Target, a GIY-YIG nuclease family protein from Xanthocytophaga flavus (possibly one domain): MYYYVYITTNPTKTTLYTGVTNDLARRMAEHRENRGNPGSFTGKYHCYKLLYYETFQNINDAISREKEIKLMKHDQKIALIQNQNPRMGFLWF

Starting binder, a nanobody: QVQLVEYGGGSVQAGGYLRLSCVASGSTFSDLFLGWYRQAPGKERELVASITNNGVLLYADSVKGRFTISRDNAKNTVYLQMNSLKPEDTAVYYCAAQDLSTDGEPYWGQGTQVTVSS

This is the structural model for those sequences.
């Protein structure tokens, strides 16, 4: 079983969302379907554009990493993303 | 402009295996975010597997443990090793590449047919 820690953003790249899932493709489709829905952070702030992800085989490692990333300041998250994705391009899938 | 050519499609019996490859040209391969997608008749194209320029993997839940994506930057090639094939894996498989040095939509190959008979 694979687990993914990921970072999404809104189309203008001003707000970041960090999440964890065992099915990143389904989760991104769910975010896109839920855009504009005020009942969730990603719906309210339109954070459905994928910028970055990491893969884990152990759920506890993924949860620990998610918490670590959530504690990062905005600039630290940007630096993390740019190490894999220097232009901050939206990853397609 | 990236050009992608898929190889390795064909017909196999359930439980069999195939190896797909995709050769890329027209960009720096090491900057590419690469993936395999598939589309069965009457269905939407779906992600099968992807690999970032730094080697971070992603698999659709339906193929985890059976399929392996890999890349060989020296050969400008991305692979999909497909084991324990099932009839529901029957689809046209597409190679896709996104140049992470730009902010564009992915480039697509022509597709290769995979048919798994029971």
């Amino acid at each position: 079983m694979y687990y993914y820690v990921y970072i999404t953003t809104n189309p203008t790249k001003t707000t970041l969302y960090t999440g964890v899932t065992n099915d990143l493709a389904r989760r991104m489709a769910e975010h896109r379907e839920n855009r504009g829905n005020p009942g969730s952070f990603t719906g309210k702030y339109h954070c459905y554009k994928l910028l970055y992800y990491e893969t884990f085989q152990n759920i506890n490692d993924a949860i620990s990493r998610e918490k670590e990333i959530k504690l990062m300041k905005h600039d630290q998250k940007i630096a993390l993303i740019q190490n894999q994705n220097p232009r901050m391009g939206f990853l397609w899938f | 402009q990236v050009q992608l050519v898929e190889y390795g499609g064909g017909s196999v019996q359930a439980g069999g295996y195939l190896r797909l490859s995709c050769v890329a040209s027209g960009s720096t391969f090491s900057d590419l975010f690469l993936g395999w997608y598939r589309q069965a008749p009457g269905k939407e194209r779906e992600l099968v597997a992807s690999i970032t320029n730094n080697g971070v993997l992603l698999y659709a839940d339906s193929v985890k443990g059976r399929f392996t994506i890999s890349r060989d930057n020296a050969k400008n090639t991305v692979y999909l090793q497909m084991n324990s094939l099932k009839p529901e894996d029957t689809a046209v498989y597409y190679c896709a590449a996104q140049d992470l040095s730009t902010d564009g939509e992915p480039y697509w190959g022509q597709g290769t047919q995979v048919t798994v008979s029971s």

The target site joined strand residues Y4 and Y53 to T55 with helical Q84 and a C-terminal loop ending in L91, W92 and F93. The binder's CDR2 lay along the strands, CDR3 and framework residues met the loop, and CDR1 bridged the two. Numbering is sequential along each chain, with no antibody scheme. All structures and binding outcomes were computed, not measured.

## Variant 1

P106D, in CDR3, was predicted to disfavor binding. The proline had rested against target W92, and the variant could not be placed reliably. Aspartate may have lacked a supportive environment in this background.

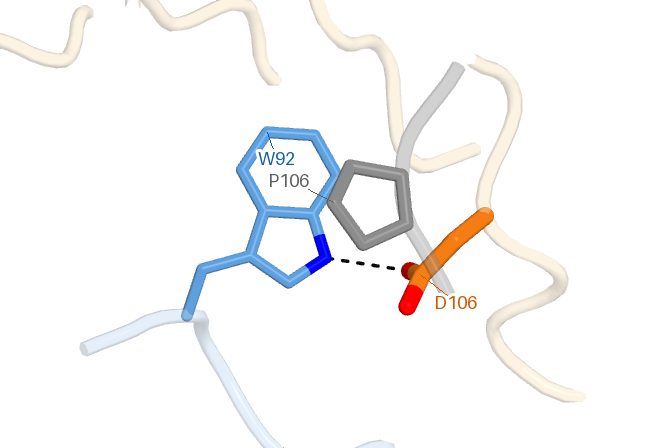
P106D near target W92, with the old side chain gray, the new one orange and target residues blue. These views use one predicted model apiece and draw its polar contacts as dashes; a bond that most other predictions lack is treated as absent in the text.

## Variant 2

T52P+Y59F+D103P probably impaired binding. In CDR2, T52 had contacted target Y53 and Q84, and Y59 target Y2 and Y4, while D103 in CDR3 was peripheral. Two new prolines might have distorted the loops, but no dependable complex emerged to show it.

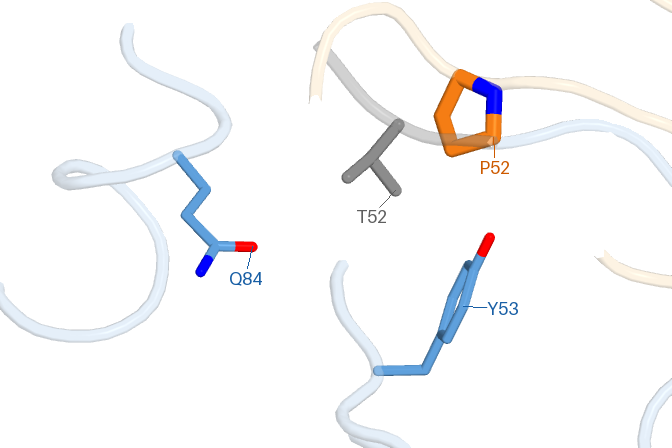
T52P with target Y53 and Q84.

## Variant 3

V56N, in CDR2, was predicted to strengthen binding greatly and became the running best. Valine had only packed against target Y53 and E54. Asparagine kept those contacts and hydrogen-bonded to the backbone of target Y53 and T55, while its own backbone also bonded to Y53. An amide suits exposed strand backbone, which likely explained the gain.

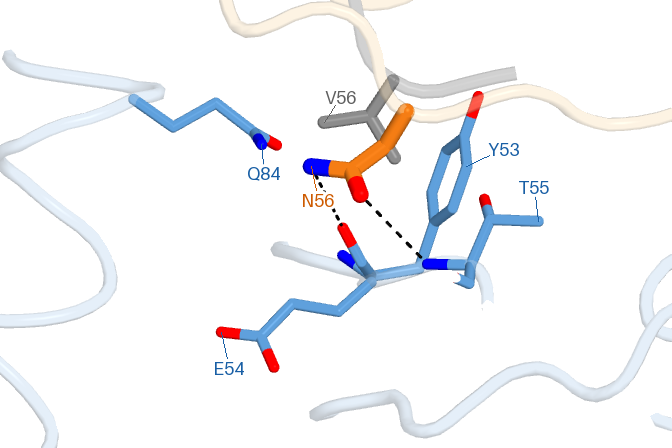
V56N with target Y53, E54 and T55.

## Variant 4

P106D, now on the N56 background, had a strongly detrimental expected effect on affinity. Replacing the proline beside target W92 again left the binding mode uncertain, so the improved CDR2 apparently could not compensate.

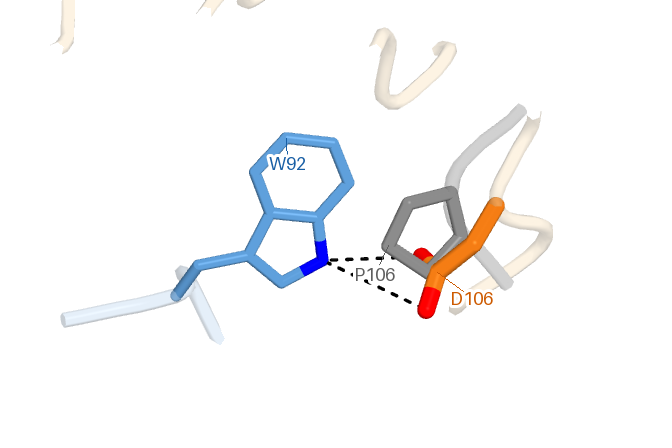
P106D beside target W92.

## Variant 5

Under L57P, in CDR2, the modelled interaction was favored, and this became the running best. Proline kept the backbone hydrogen bond to target T55 and added packing against it. Its ring may have steadied the loop, outweighing losses that included the bond from N56 to the backbone of target Y53.

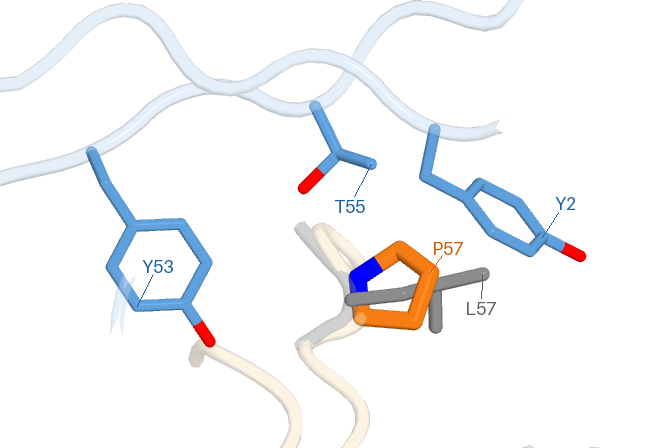
L57P with target T55 and Y53.

## Variant 6

With the reversion N56V, predicted recognition deteriorated sharply. Valine still packed on the target strand and kept the main-chain bond to target Y53, but could not donate a side-chain bond to the backbone of target T55. Binder S50 and P57 also lost their hydrogen bonds, suggesting that the amide held this whole stretch in place.

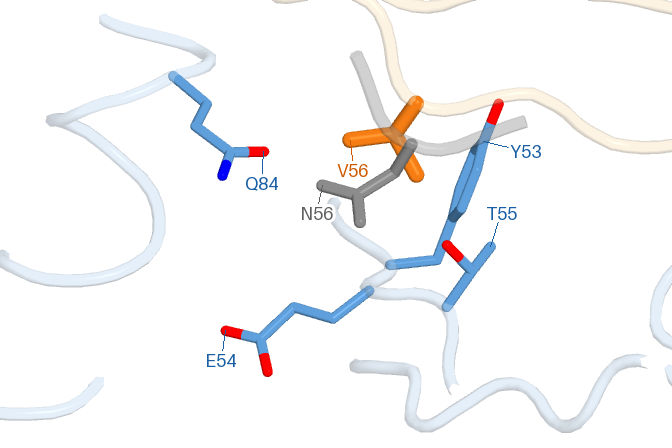
N56V with target Y53, E54 and T55.

## Variant 7

F33L+N56S+P57T, across CDR1 and CDR2, strongly disfavored binding in the prediction. It removed the aromatic ring against target Y53 and L91, along with the amide and proline facing target T55. No trustworthy pose resulted, and the substitutions could not be separated.

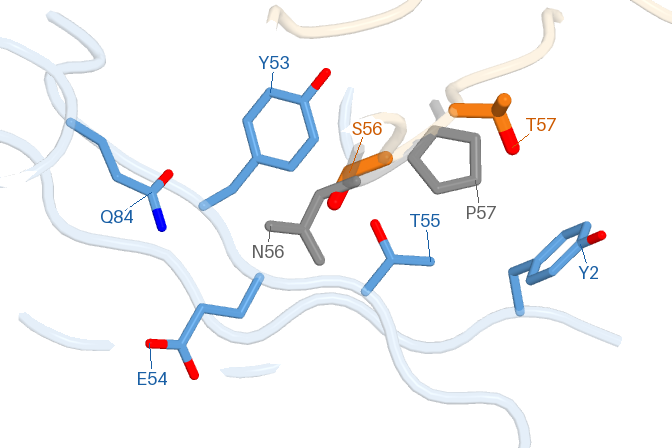
N56S+P57T with target Y53, E54 and T55.

## Variant 8

N54L, in CDR2, probably made little difference to binding and was not kept. Leucine gave up a hydrogen bond to target Q84 but still packed against it, and binder T52 regained contact there. The bond therefore seemed dispensable.

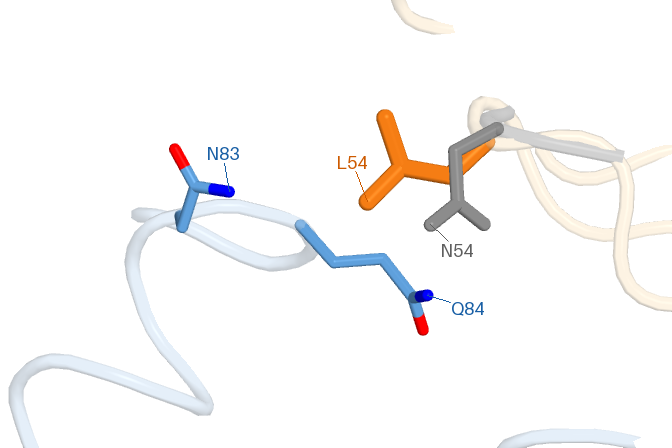
N54L with target N83 and Q84.

## Variant 9

S50A+L58I+L100Y was predicted to weaken binding. In CDR2, A50 lost the hydrogen bond to target Y53, while I58 kept its contacts and reached target F93. In CDR3, Y100 added target L91 to its contact with N85. The lost bond may have contributed, but no substitution was isolated, and the extra packing brought no net benefit.

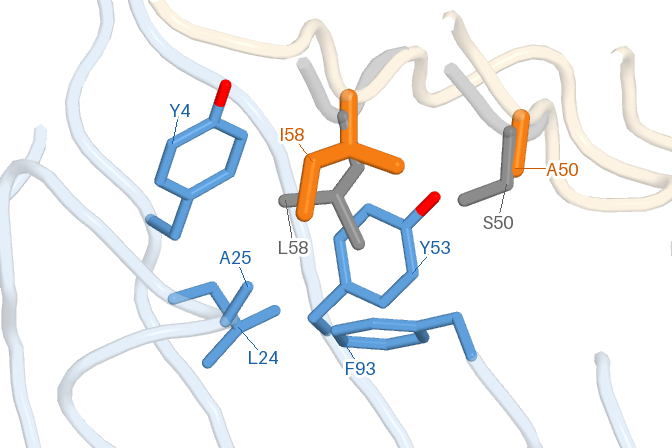
L58I+S50A with target Y4, L24, Y53 and F93.

## Variant 10

For F33Y+S50Y+N53L, essentially no effect on affinity was expected, and the running best stood. Y33 left target Y53 and bonded to the backbone of target Q84, as binder N53 had done. L53 merely packed on that glutamine, and Y50 traded its bond to target Y53 for packing on Y53 and L91. Gains and losses may have cancelled.

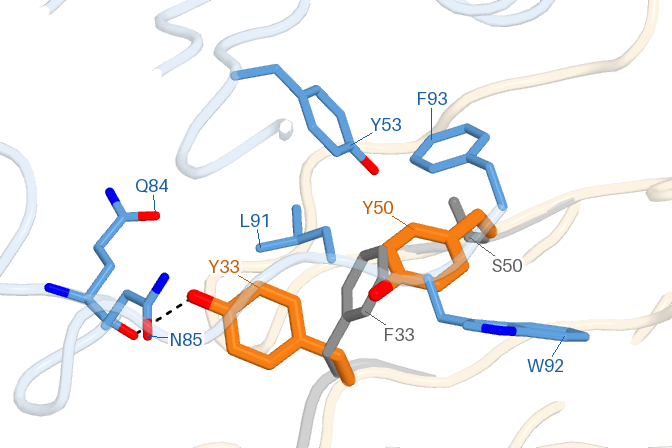
F33Y+S50Y with target Y53, Q84 and L91.

## Variant 11

Under F33Y+Q98K+P106D, the computed interaction was favored, giving a new running best. Y33 kept its packing on target Y53 and L91, reached target W92, and hydrogen-bonded to Y53 and the W92 backbone. In CDR3, K98 exchanged bonds to the backbone of target F90 and W92 for packing on W92. D106 both packed on that tryptophan and hydrogen-bonded to it, presumably through the indole NH.

Binder L47 and A96 also closed around target W92, and L100 formed a backbone bond with target R87. Since P106D alone had twice lowered predicted binding, the aspartate probably depended on its new neighbors, perhaps the positive K98. No single substitution could be credited.

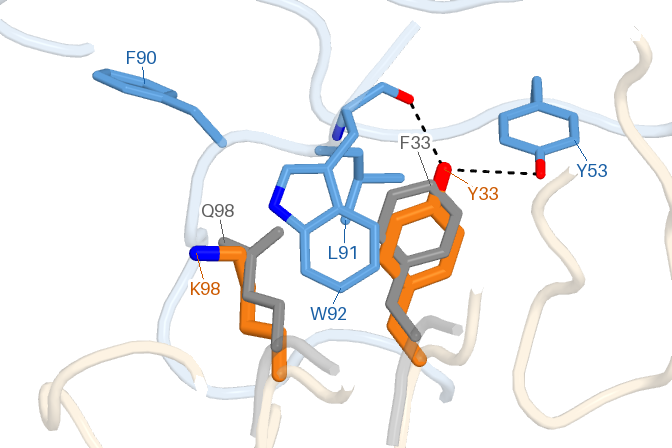
F33Y+Q98K with target Y53, F90, L91 and W92.

## Variant 12

With L34M+I51G+N53E, modelled recognition deteriorated markedly. E53 in CDR2 lost the bond to the backbone of target Q84, as a carboxylate cannot replace an amide donor. Binder positions 34 and 51 only grazed the target, but usually support the nanobody core. Glycine may have loosened CDR2, consistent with S50 and T52 losing contacts with target Y53.

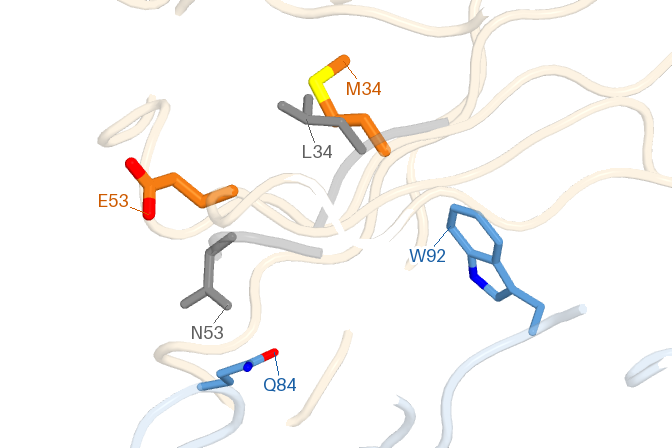
N53E+L34M with target Q84 and W92.

## Variant 13

S50E+N56R+S101W was predicted to disfavor binding heavily, and its placement was unreliable. Long, charged side chains replaced two compact CDR2 residues bonded to target Y53 and T55, possibly crowding the strand. S101 in CDR3 had only brushed target P86 and R87.

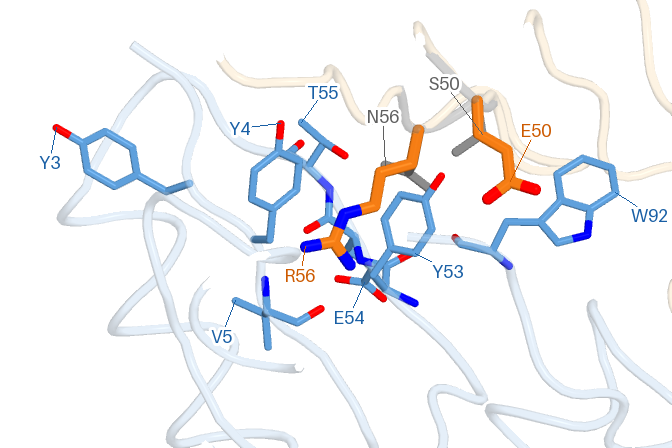
N56R+S50E laid onto the earlier design's pose, with target Y53, E54 and T55.

## Variant 14

Y33R+G35S+D103Y probably impaired binding severely. It removed the tyrosine bridging target Y53 and W92, enlarged a CDR1 glycine near that tryptophan, and took away the acid in a salt bridge between CDR3 and target R87. Without a credible pose, the cost of each remained unclear.

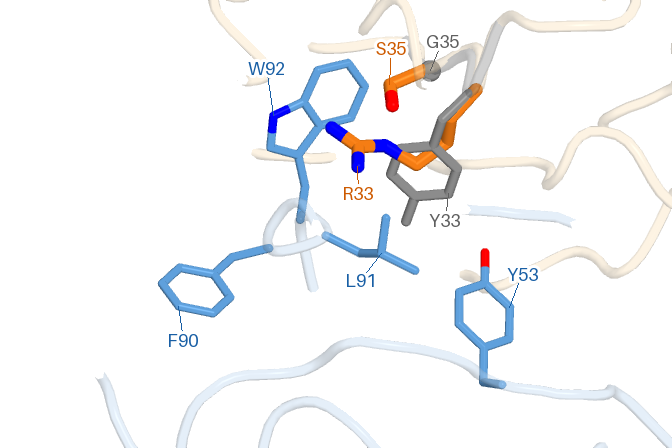
Y33R+G35S laid onto the earlier design's pose, with target Y53, L91 and W92.

## Variant 15

Y33D was predicted to weaken binding greatly, and no convincing complex formed. This lone substitution showed how much the model relied on the CDR1 tyrosine. A short, charged side chain presumably could neither fill the space among target Y53, L91 and W92 nor tolerate burial there.

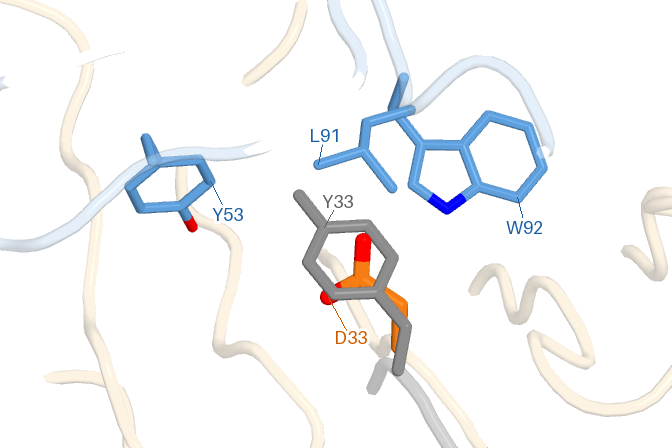
Y33D with target Y53, L91 and W92.

## Variant 16

Y33L+P57A+K98M had a strongly detrimental expected effect on affinity. L33 touched only target W92 and lost both hydrogen bonds. A57 kept its backbone bond to target T55 but not the packing. M98 still lay against target W92, though without a charge to complement binder D106. Hydrophobic replacements alone seemed insufficient.

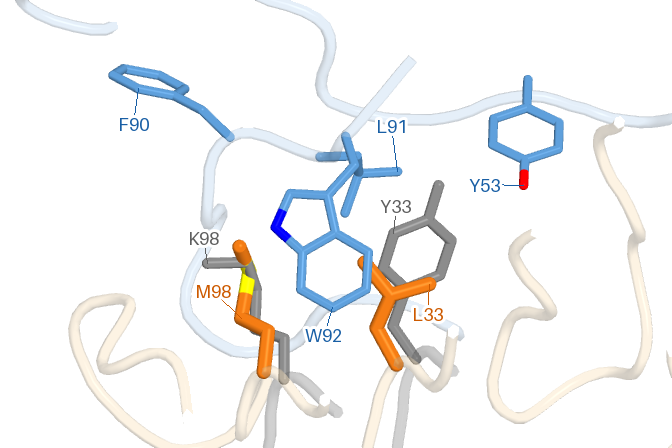
Y33L+K98M with target Y53, L91 and W92.

## Variant 17

Under L100W, in CDR3, the predicted interaction was strongly disfavored. Leucine had packed on target N85. Tryptophan spread onto target P86, R87, G89 and L91 as well and kept a backbone bond to R87, but binder D103 lost its salt bridge to that arginine. The bulky ring may have disturbed the pairing.

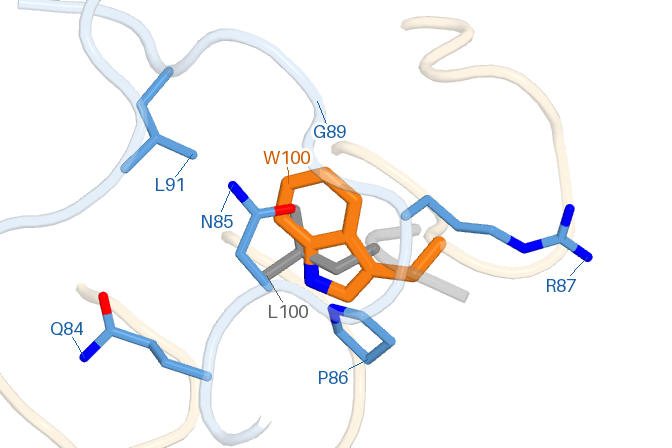
L100W with target N85, P86, R87, G89 and L91.

## Final design

Variant 11 was the overall best, carrying F33Y+V56N+L57P+Q98K+P106D. Its interface was modelled with confidence, and its predicted binding was far better than at the start.

Final sequence: QVQLVEYGGGSVQAGGYLRLSCVASGSTFSDLYLGWYRQAPGKERELVASITNNGNPLYADSVKGRFTISRDNAKNTVYLQMNSLKPEDTAVYYCAAKDLSTDGEDYWGQGTQVTVSS

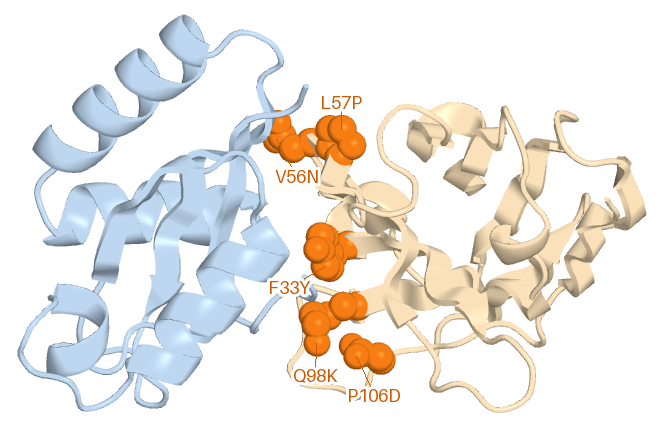
The final complex, with the target pale blue, the binder pale orange and side chains that differ from the start as orange spheres.

## What this target wants

Along target Y53 to T55, the predictions favored a compact amide at binder position 56 and proline at 57, each supported by single substitutions. Binder S50 bonded to target Y53, while L58 and Y59 covered the patch around target Y4. At binder position 33, they favored an aromatic ring spanning target Y53 and L91, with tyrosine also bonding to the W92 backbone. Around target W92, K98 and D106 were favored as a set with Y33. Near target R87, the favored arrangement kept a moderately sized L100 and an acidic D103. Binder position 54 accepted asparagine or leucine.

The predictions argued against valine at binder position 56, aspartate at 33, tryptophan at 100, and D106 without its partners. Combinations that put charges or glycine into CDR2, or leucine at 33, also fared poorly. Broader packing alone was no guarantee, and the favored design paired packing with well-placed hydrogen bonds to the target's backbone.